# Minibinder edits against a Lachnospiraceae Nudix hydrolase domain

The target is a Nudix hydrolase domain-containing protein from Lachnospiraceae.

Target sequence: MRLLKKITDMEILNKEGITEAEPRFAARAVMVNDNNEIAVMYSPVFHLYSLPGGGIQDGENRREAVKREVLEETGYLCEIVQELGYVYENRAHCDFVQYSYYYVVKTAGLQGQTNLEEDERKSGMHVQWHSLEETIRLITDPVHDTVQKKFIQAKDRTALEEFLRVRKTD

Starting binder sequence: MKKKLTEEQKKELKEEIRKLIIKYLAQGDDPDEKKYMKELDEIEKKYIELTNNEEEVSNFVAMFIYELVVKDGPELLKEVREKQ

This is the structural model for those sequences.
């Protein structure tokens, strides 16, 4: 899977630094339904729009993780259509390193019940379905002051830009 | 030893959560997420102590927050605007 972007404190905070912290691994999705709408996770309490996904658990690979996370967060089963690439984050300011692997997935059926993590449930996180154009606006237009949200926005923007690029070249 | 929330406890817990949610919806563009989670934890701890049942309290809280922000969102936002 190809590196899409390296995001560091320099890009987000204009601050030099690289940490050698033990990396974390996540799998995330541009998820498309039969109406060509994109799944967007909305956390009203935090005023945050993001792409579905999360950490890869022990004993699963990246493809298993993205299918599990999408089901847990949206309630939909999915099929992986394509790999987009990965984003490398090095957040030296908080000693955090993460690889986020992005996939294009297509809905394969509604199972109905979500199974969100505690923080997600308590922020009111839920899936919304939007056109590609609206998804891009919701994720990229907000101006965040919180550093964590700036990193989340930057990596999801990167995935959406790659999604647009591969559609044009195919 | 583990107890369910009583109907009065549910009513009180709902009111505390509602006030907290309205407070954070009113905070403008970038709410303080850590402070929100700490305040929510403090509310939950009171009811976990009363019931000895973390799972029931956590599930009740999560379901009620969903109702507030997903099902009742427009009405809740109207309330936030009127309080100024």
């Amino acid at each position: 899977m190809r590196l899409l972007k390296k995001i560091t404190d320099m890009e987000i905070l204009n601050k030099e630094g690289i940490t050698e912290a033990e990396p974390r691994f996540a799998a995330r999705a541009v998820m498309v339904n039969d109406n060509n709408e994109i799944a967007v996770m909305y956390s009203p309490v935090f005023h945050l729009y993001s792409l579905p996904g999360g950490g890869i658990q022990d004993g699963e690979n990246r493809r298993e993780a993205v299918k599990r996370e999408v089901l847990e967060e949206t309630g939909y089963l999915c099929e992986i259509v394509q790999e987009l690439g990965y984003v490398y984050e090095n957040r030296a300011h908080c000693d955090f390193v993460q690889y986020s692997y992005y996939y294009v997935v297509k809905t394969a059926g509604l199972q109905g019940q979500t199974n969100l993590e505690e923080d997600e449930r308590k922020s009111g996180m839920h899936v919304q379905w939007h056109s590609l154009e609206e998804t891009i606006r919701l994720i990229t237009d907000p101006v965040h002051d919180t550093v964590q949200k700036k990193f989340i926005q930057a990596k999801d923007r990167t995935a959406l830009e790659e999604f647009l690029r591969v559609r044009k070249t195919d | 030893m583990k107890k369910k929330l009583t109907e009065e406890q549910k009513k009180e817990l709902k009111e505390e959560i509602r006030k907290l949610i309205i407070k954070y919806l009113a905070q403008g563009d970038d709410p303080d997420e850590k402070k929100y989670m700490k305040e929510l934890d403090e509310i939950e701890k009171k009811y976990i102590e009363l019931t000895n049942n973390e799972e029931e309290v956590s599930n009740f809280v999560a379901m009620f927050i969903y109702e507030l922000v997903v099902k009742d969102g427009p009405e809740l936002l109207k309330e936030v605007r009127e309080k100024q």

All structures and effects described here are model-based predictions, and none has been tested experimentally.

## Binder helices 1 and 3

Step 1 builds the S58W variant from the starting design, the initial reference, and it is predicted to be the weaker binder. S58, on binder helix 3, only grazes target K122. With tryptophan there, the binder has no reliable placement on the target. The large indole ring may not fit where serine does, although no specific clash can be assigned. The reference is unchanged.

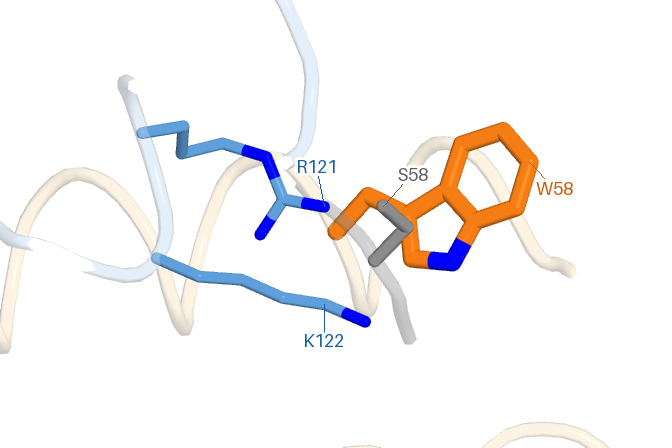
S58W is shown near target R121 and K122, with the old side chain gray, the new one orange and target residues blue. In every panel, a dashed line is a polar contact in that particular model; a bond that most other predictions lack is treated as absent in the text.

In step 2, Y24T is predicted to be favorable for binding. Y24, on binder helix 1, makes only glancing contact with target V45 and H47, and threonine just brushes V45. The gains appear elsewhere: binder L25 settles against target V45 and H47, and binder N59 forms a hydrogen bond with target R121. Removing a bulky ring that contributes little may let other residues seat better. This variant becomes the reference.

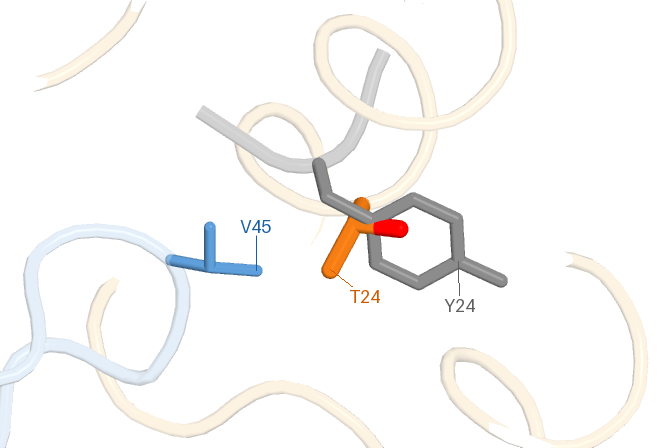
Y24T is shown with target V45.

Step 3 introduces V69I, which is computed to reduce affinity sharply. V69, on binder helix 3, rests against target P44 and V45, whereas the isoleucine variant has no dependable bound arrangement. Isoleucine retains the branching and nonpolar character of valine and adds just one carbon, which suggests that this site has little spare room. V69 stays.

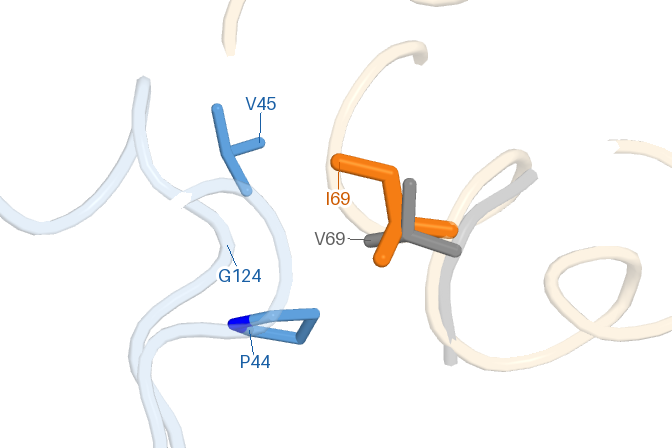
V69I is shown with target P44, V45 and G124.

## Binder helix 2 and the target's V45–F46 patch

Step 4 combines E33R, E44R and L77M, which together lower predicted affinity greatly. On binder helix 2, E33 lies against target F46, and E44 forms a salt bridge with target K122 while sitting near the similarly charged E118. L77, on helix 4, skims target H47. The variant cannot be positioned with confidence. Reversing the charge at binder position 44 could turn attraction to K122 into repulsion, but no edit is isolated, and none is kept.

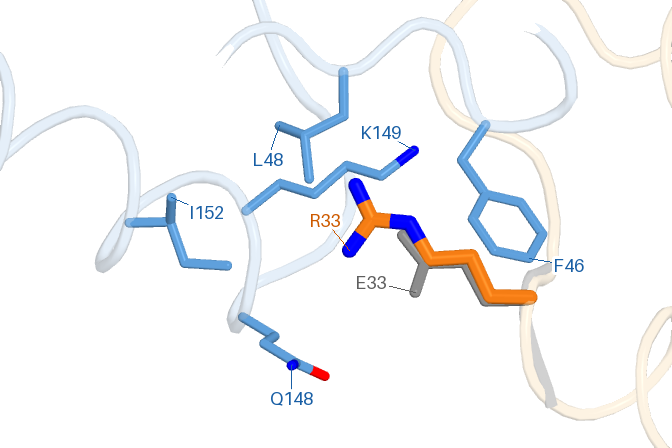
E33R is shown with target F46, L48, Q148, K149 and I152, with the variant laid onto the earlier design's pose.

The Y36F variant of step 5 is predicted to bind worse and is dropped. Y36, on binder helix 2, sets its ring against target V45 and F46 and forms a hydrogen bond to the backbone of target K122. Phenylalanine preserves the ring contacts but loses that bond, and binder L25 also parts from V45. Because the two side chains differ only by a hydroxyl, this group probably helps hold the ring in place.

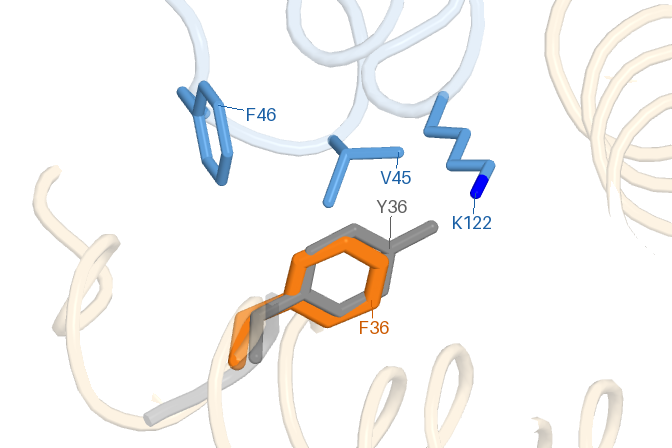
Y36F is shown with target V45, F46 and K122.

## The binder loop and outlying positions

Step 6 builds D30G from the reference, and the variant is predicted to be the stronger binder. D30, in the loop between binder helices 1 and 2, lies along target H144, D145 and T146. It forms hydrogen bonds to the D145 and T146 backbone and the T146 side chain, plus a salt bridge with target K149, but it also sits close to the negative charge of D145. Glycine retains only faint contact with target V45, H47 and K149.

The adjacent binder residue, D29, takes over part of this role, meeting H144 and bonding to the D145 backbone, while binder L25 loses contact with V45 and H47. D29 is also near the charge of D145, so relief of repulsion is an incomplete explanation. The flexibility of glycine may allow a better loop conformation. D30G is carried forward.

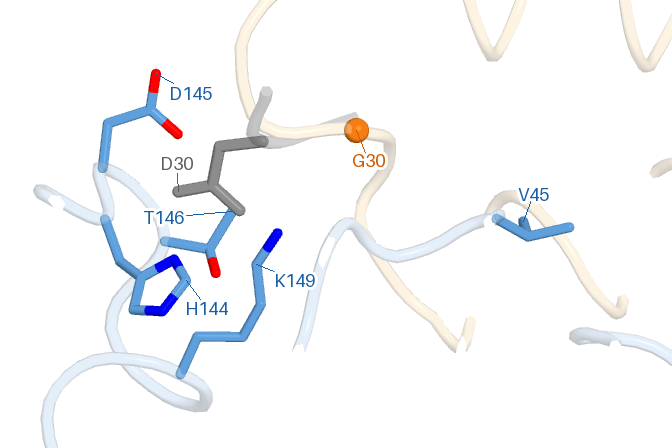
D30G is shown with target V45, H144, D145, T146 and K149.

In step 7, the combination of P31A, E33Q, I48T and G73P is computed to favor binding. In the binder loop, P31 lies against target V45 and F46, whereas alanine only brushes target T146. Glutamine at binder position 33 keeps the contact with F46 and removes a negative charge near target D119, but gives up a hydrogen bond to target Q148. Binder positions 48 (helix 2) and 73 (helix 4) have no persistent target contact before or after.

Elsewhere, binder L25 regains V45, and binder G28 loses its backbone hydrogen bond to target H47. Reduced repulsion may contribute, but these mixed changes do not identify the source of the gain. All four edits enter the reference.

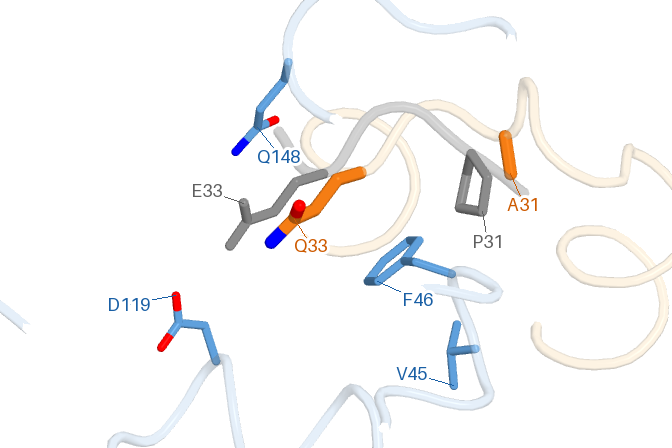
E33Q and P31A are shown with target V45, F46, D119 and Q148.

Step 8 tests L77E, which is predicted to be roughly neutral for affinity. In the current reference, this position on binder helix 4 makes no lasting contact with the target, and glutamate adds none. That separation probably explains why a charged side chain can replace a hydrophobic one with so little effect. The reference is unchanged.

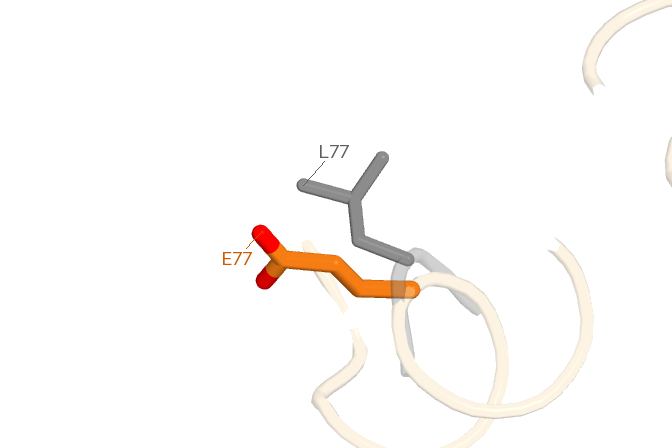
L77E is shown, with no target residue close enough to be drawn.

## Around target K122 and P44

Step 9 combines M37Y, L40M and L77E, and together they raise predicted affinity. On binder helix 2, M37 contacts target D119. Tyrosine extends that contact to target F46 and K122 and adds a hydrogen bond to the D119 backbone. Methionine at binder position 40 lies against K122, as leucine does, and E77 remains away from the target. Binder Y36 also gains side-chain contact with K122, and binder D41 forms a salt bridge with it. Hydrogen bonds from binder S58 to K122 and binder N59 to target R121 are lost.

Lysine offers a long hydrocarbon stem and a charged tip, and the new arrangement appears to suit both. Since L77E alone is about neutral, the gain probably comes from the helix 2 edits, which are not separated here. All three edits are carried forward.

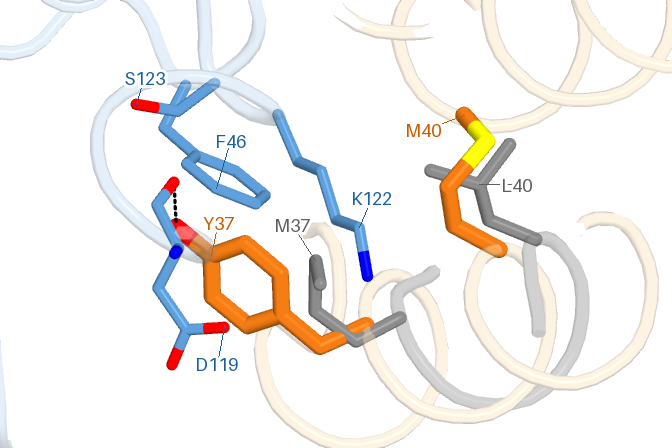
M37Y and L40M are shown with target F46, D119, K122 and S123.

The V69L variant of step 10 is expected to bind less well and is set aside. In this reference, binder V69 touches target P44. Leucine reaches both P44 and V45, and binder T24 also closes on V45, so the added contacts do not explain the decline. Together with V69I, the result suggests that valine fits this site better than larger aliphatic side chains.

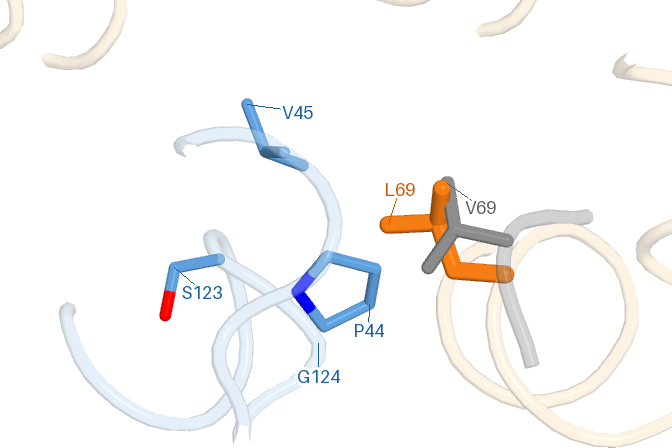
V69L is shown with target P44, V45, S123 and G124.

## Across the binder's helices and loop

Step 11 builds L25Y, Y37E, E44N and V70K into the reference, giving a much weaker predicted binder. In the reference, binder L25 contacts target V45, binder Y37 spans target F46, D119 and K122, binder E44 pairs with K122, and binder V70 rests on target H126. No trustworthy complex emerges for the variant. Glutamate at position 37 would remove the ring and bring a negative charge toward D119, while asparagine at 44 cannot form a salt bridge. Any of the edits could contribute, and none is retained.

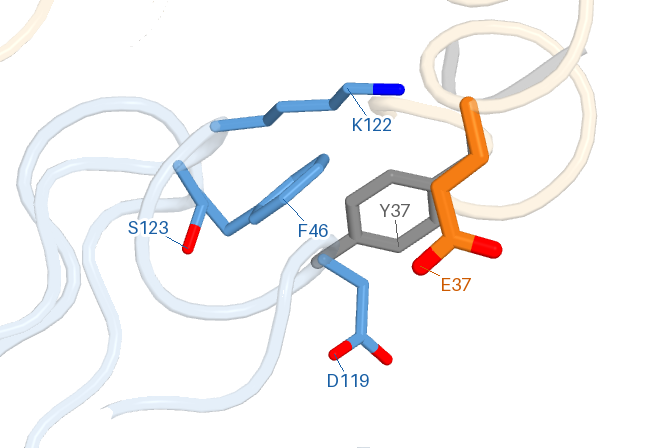
Y37E is shown with target F46, D119, K122 and S123.

In step 12, A31R, D41E and E44L are jointly predicted to be very unfavorable for binding. Binder A31 lightly touches target T146, and binder D41 and E44 both form salt bridges with target K122. The variant's position on the target is unresolved. The edits add bulk and positive charge to the loop, lengthen one partner of K122 and remove the charge of the other. Their effects cannot be separated, and the reference stands.

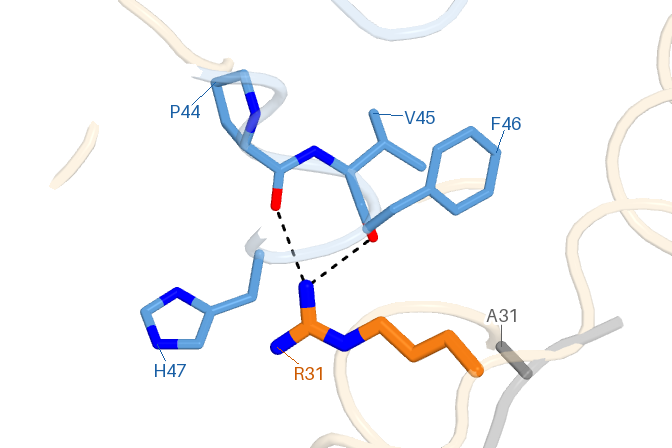
A31R is shown with target P44, V45, F46 and H47.

Step 13 introduces T24Y, D29Q, S58V and I65E, a set computed to reduce affinity severely. Binder T24 grazes target V45 and F46, and binder S58 grazes target R121. Binder I65, on helix 3, lies against target K122. Binder D29 forms hydrogen bonds with target H144 and the D145 backbone, and holds target K149 through both its own backbone and a salt bridge.

The variant yields no reliable binding geometry. Neutralizing D29, placing a charge at nonpolar position 65 and restoring the tyrosine removed in step 2 are all plausible causes. The set is discarded.

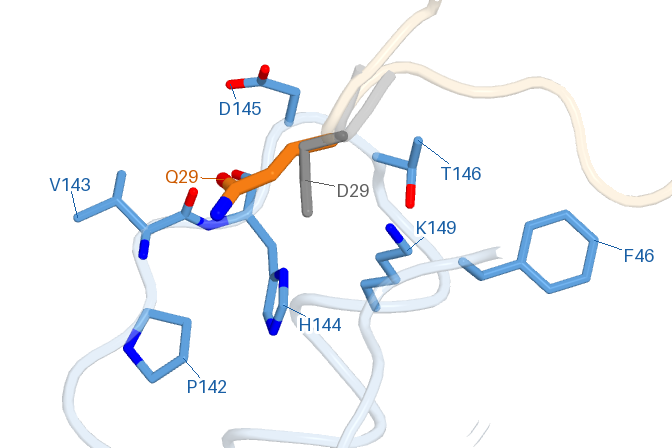
D29Q is shown with target F46, P142, V143, H144, D145, T146 and K149, with the variant laid onto the earlier design's pose.

Step 14 combines L25I, D29S, A31G and I65L, which lower predicted affinity by a wide margin. Again, the binder cannot be placed with any certainty. The edits at binder positions 25 and 65 keep hydrophobicity but change the branching presented to target V45 and K122. Serine at 29 cannot maintain the salt bridge to target K149, and glycine at 31, near target T146, may loosen the loop further. Steps 13 and 14 both replace D29 and I65, which suggests, without establishing, that one or both matter. The reference is kept.

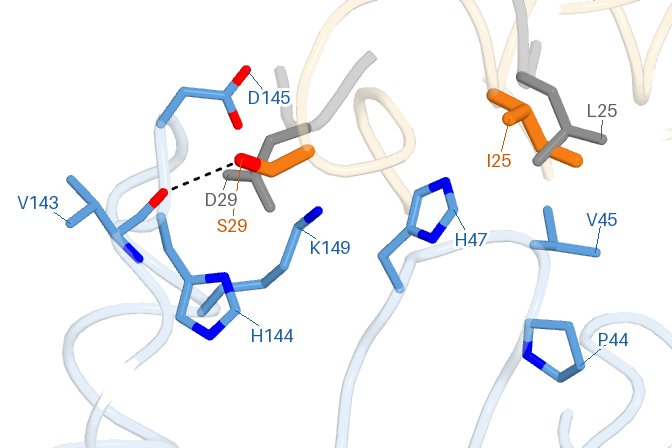
D29S and L25I are shown with target P44, V45, H47, V143, H144, D145 and K149.

## Along the target's D119–H126 segment

The G30T, M40D and V70L variant of step 15 is predicted to bind far worse and is dropped. Threonine at binder position 30 presses against target D145, which glycine only skims. Aspartate at 40 exchanges methionine's nonpolar contact with target K122 for a salt bridge, and leucine at 70 still meets target H126. Binder T24, A62 and Y66 gain contact with target V45, K122 and G124, respectively.

However, binder D29 loses its contact and hydrogen bond with target H144, along with its bond to the D145 backbone. A side chain at position 30 may displace D29, consistent with step 6, although the other edits could share responsibility.

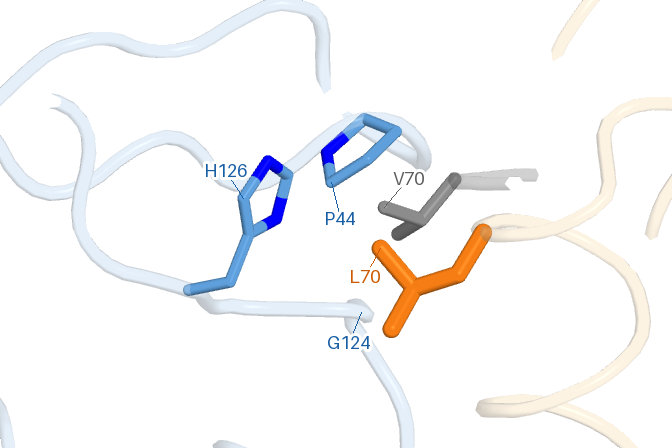
V70L is shown with target P44, G124 and H126.

Step 16 builds L25M, Y37Q, E44L and S58A from the reference, and the variant is modelled as much the weaker binder. Binder M25 keeps contact with target V45 and adds a backbone hydrogen bond to target H47, while binder T24 closes on V45. The faint contact at binder position 58 moves from target R121 to E118.

The losses lie on binder helix 2. Q37 only brushes target D119, giving up tyrosine's backbone hydrogen bond and its contacts with target F46 and K122. L44 touches K122 but cannot form a salt bridge. These losses probably outweigh the gains, though neither is isolated, and the reference stays.

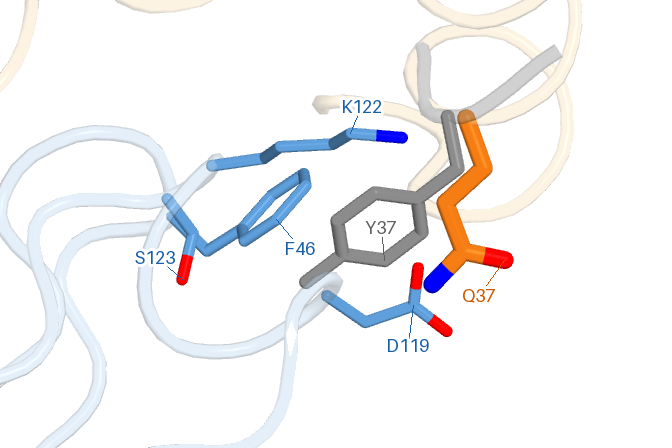
Y37Q is shown with target F46, D119, K122 and S123.

In step 17, A62K is predicted to be strongly unfavorable for binding. A62, on binder helix 3, sits against target R121. Lysine maintains that contact but puts a positive charge beside the arginine, and a new contact between binder Y37 and target S123 does not compensate. Charge repulsion, possibly with crowding, is the likely cause. A62 is retained.

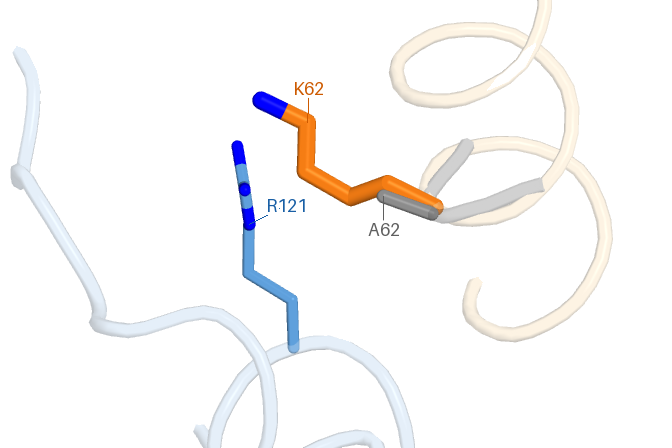
A62K is shown with target R121.

## The complete interface

The best design is the reference from step 9, which carries Y24T, D30G, P31A, E33Q, M37Y, L40M, I48T, G73P and L77E. It is predicted to bind far better than the starting design, and its interface is modelled with confidence.

Final binder sequence: MKKKLTEEQKKELKEEIRKLIIKTLAQGDGADQKKYYKEMDEIEKKYTELTNNEEEVSNFVAMFIYELVVKDPPELEKEVREKQ

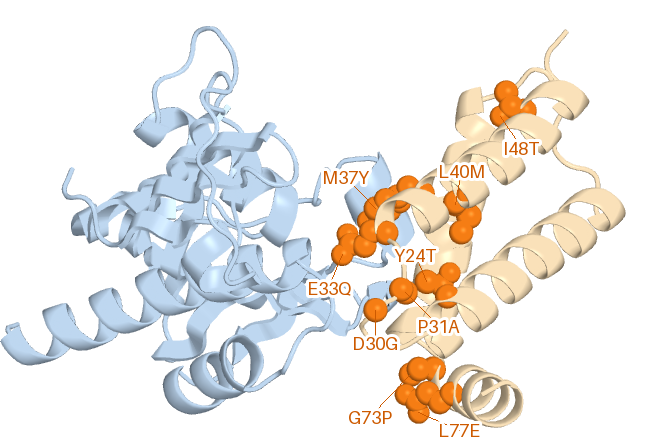
The whole final complex is shown with the target pale blue, the binder pale orange and the side chains that differ from the start as orange spheres.

The predictions favor a binder that surrounds target K122 with both nonpolar and acidic groups. Binder Y36, Y37, M40 and I65 contact its side chain, while D41 and E44 pair with its charge. Tyrosine suits positions 36 and 37 because the rings meet target F46 while the side chains form hydrogen bonds to the target backbone at K122 and D119. Of these preferences, only the hydroxyl at 36 is supported by a single edit.

Around this center, the models favor binder L25 against target V45, neutral Q33 against F46, and compact side chains on helix 3: A62 at target R121, V69 at P44 and V70 at H126. Threonine is preferred to tyrosine at binder position 24. In the binder loop, glycine at 30 appears to let D29 engage target H144, D145 and K149.

The predictions disfavor tryptophan at binder position 58, larger aliphatic residues at 69 and lysine at 62, facing target R121. With less certainty, since the evidence comes from combined edits, they also argue against replacing D29, G30, Y37, E44 or I65.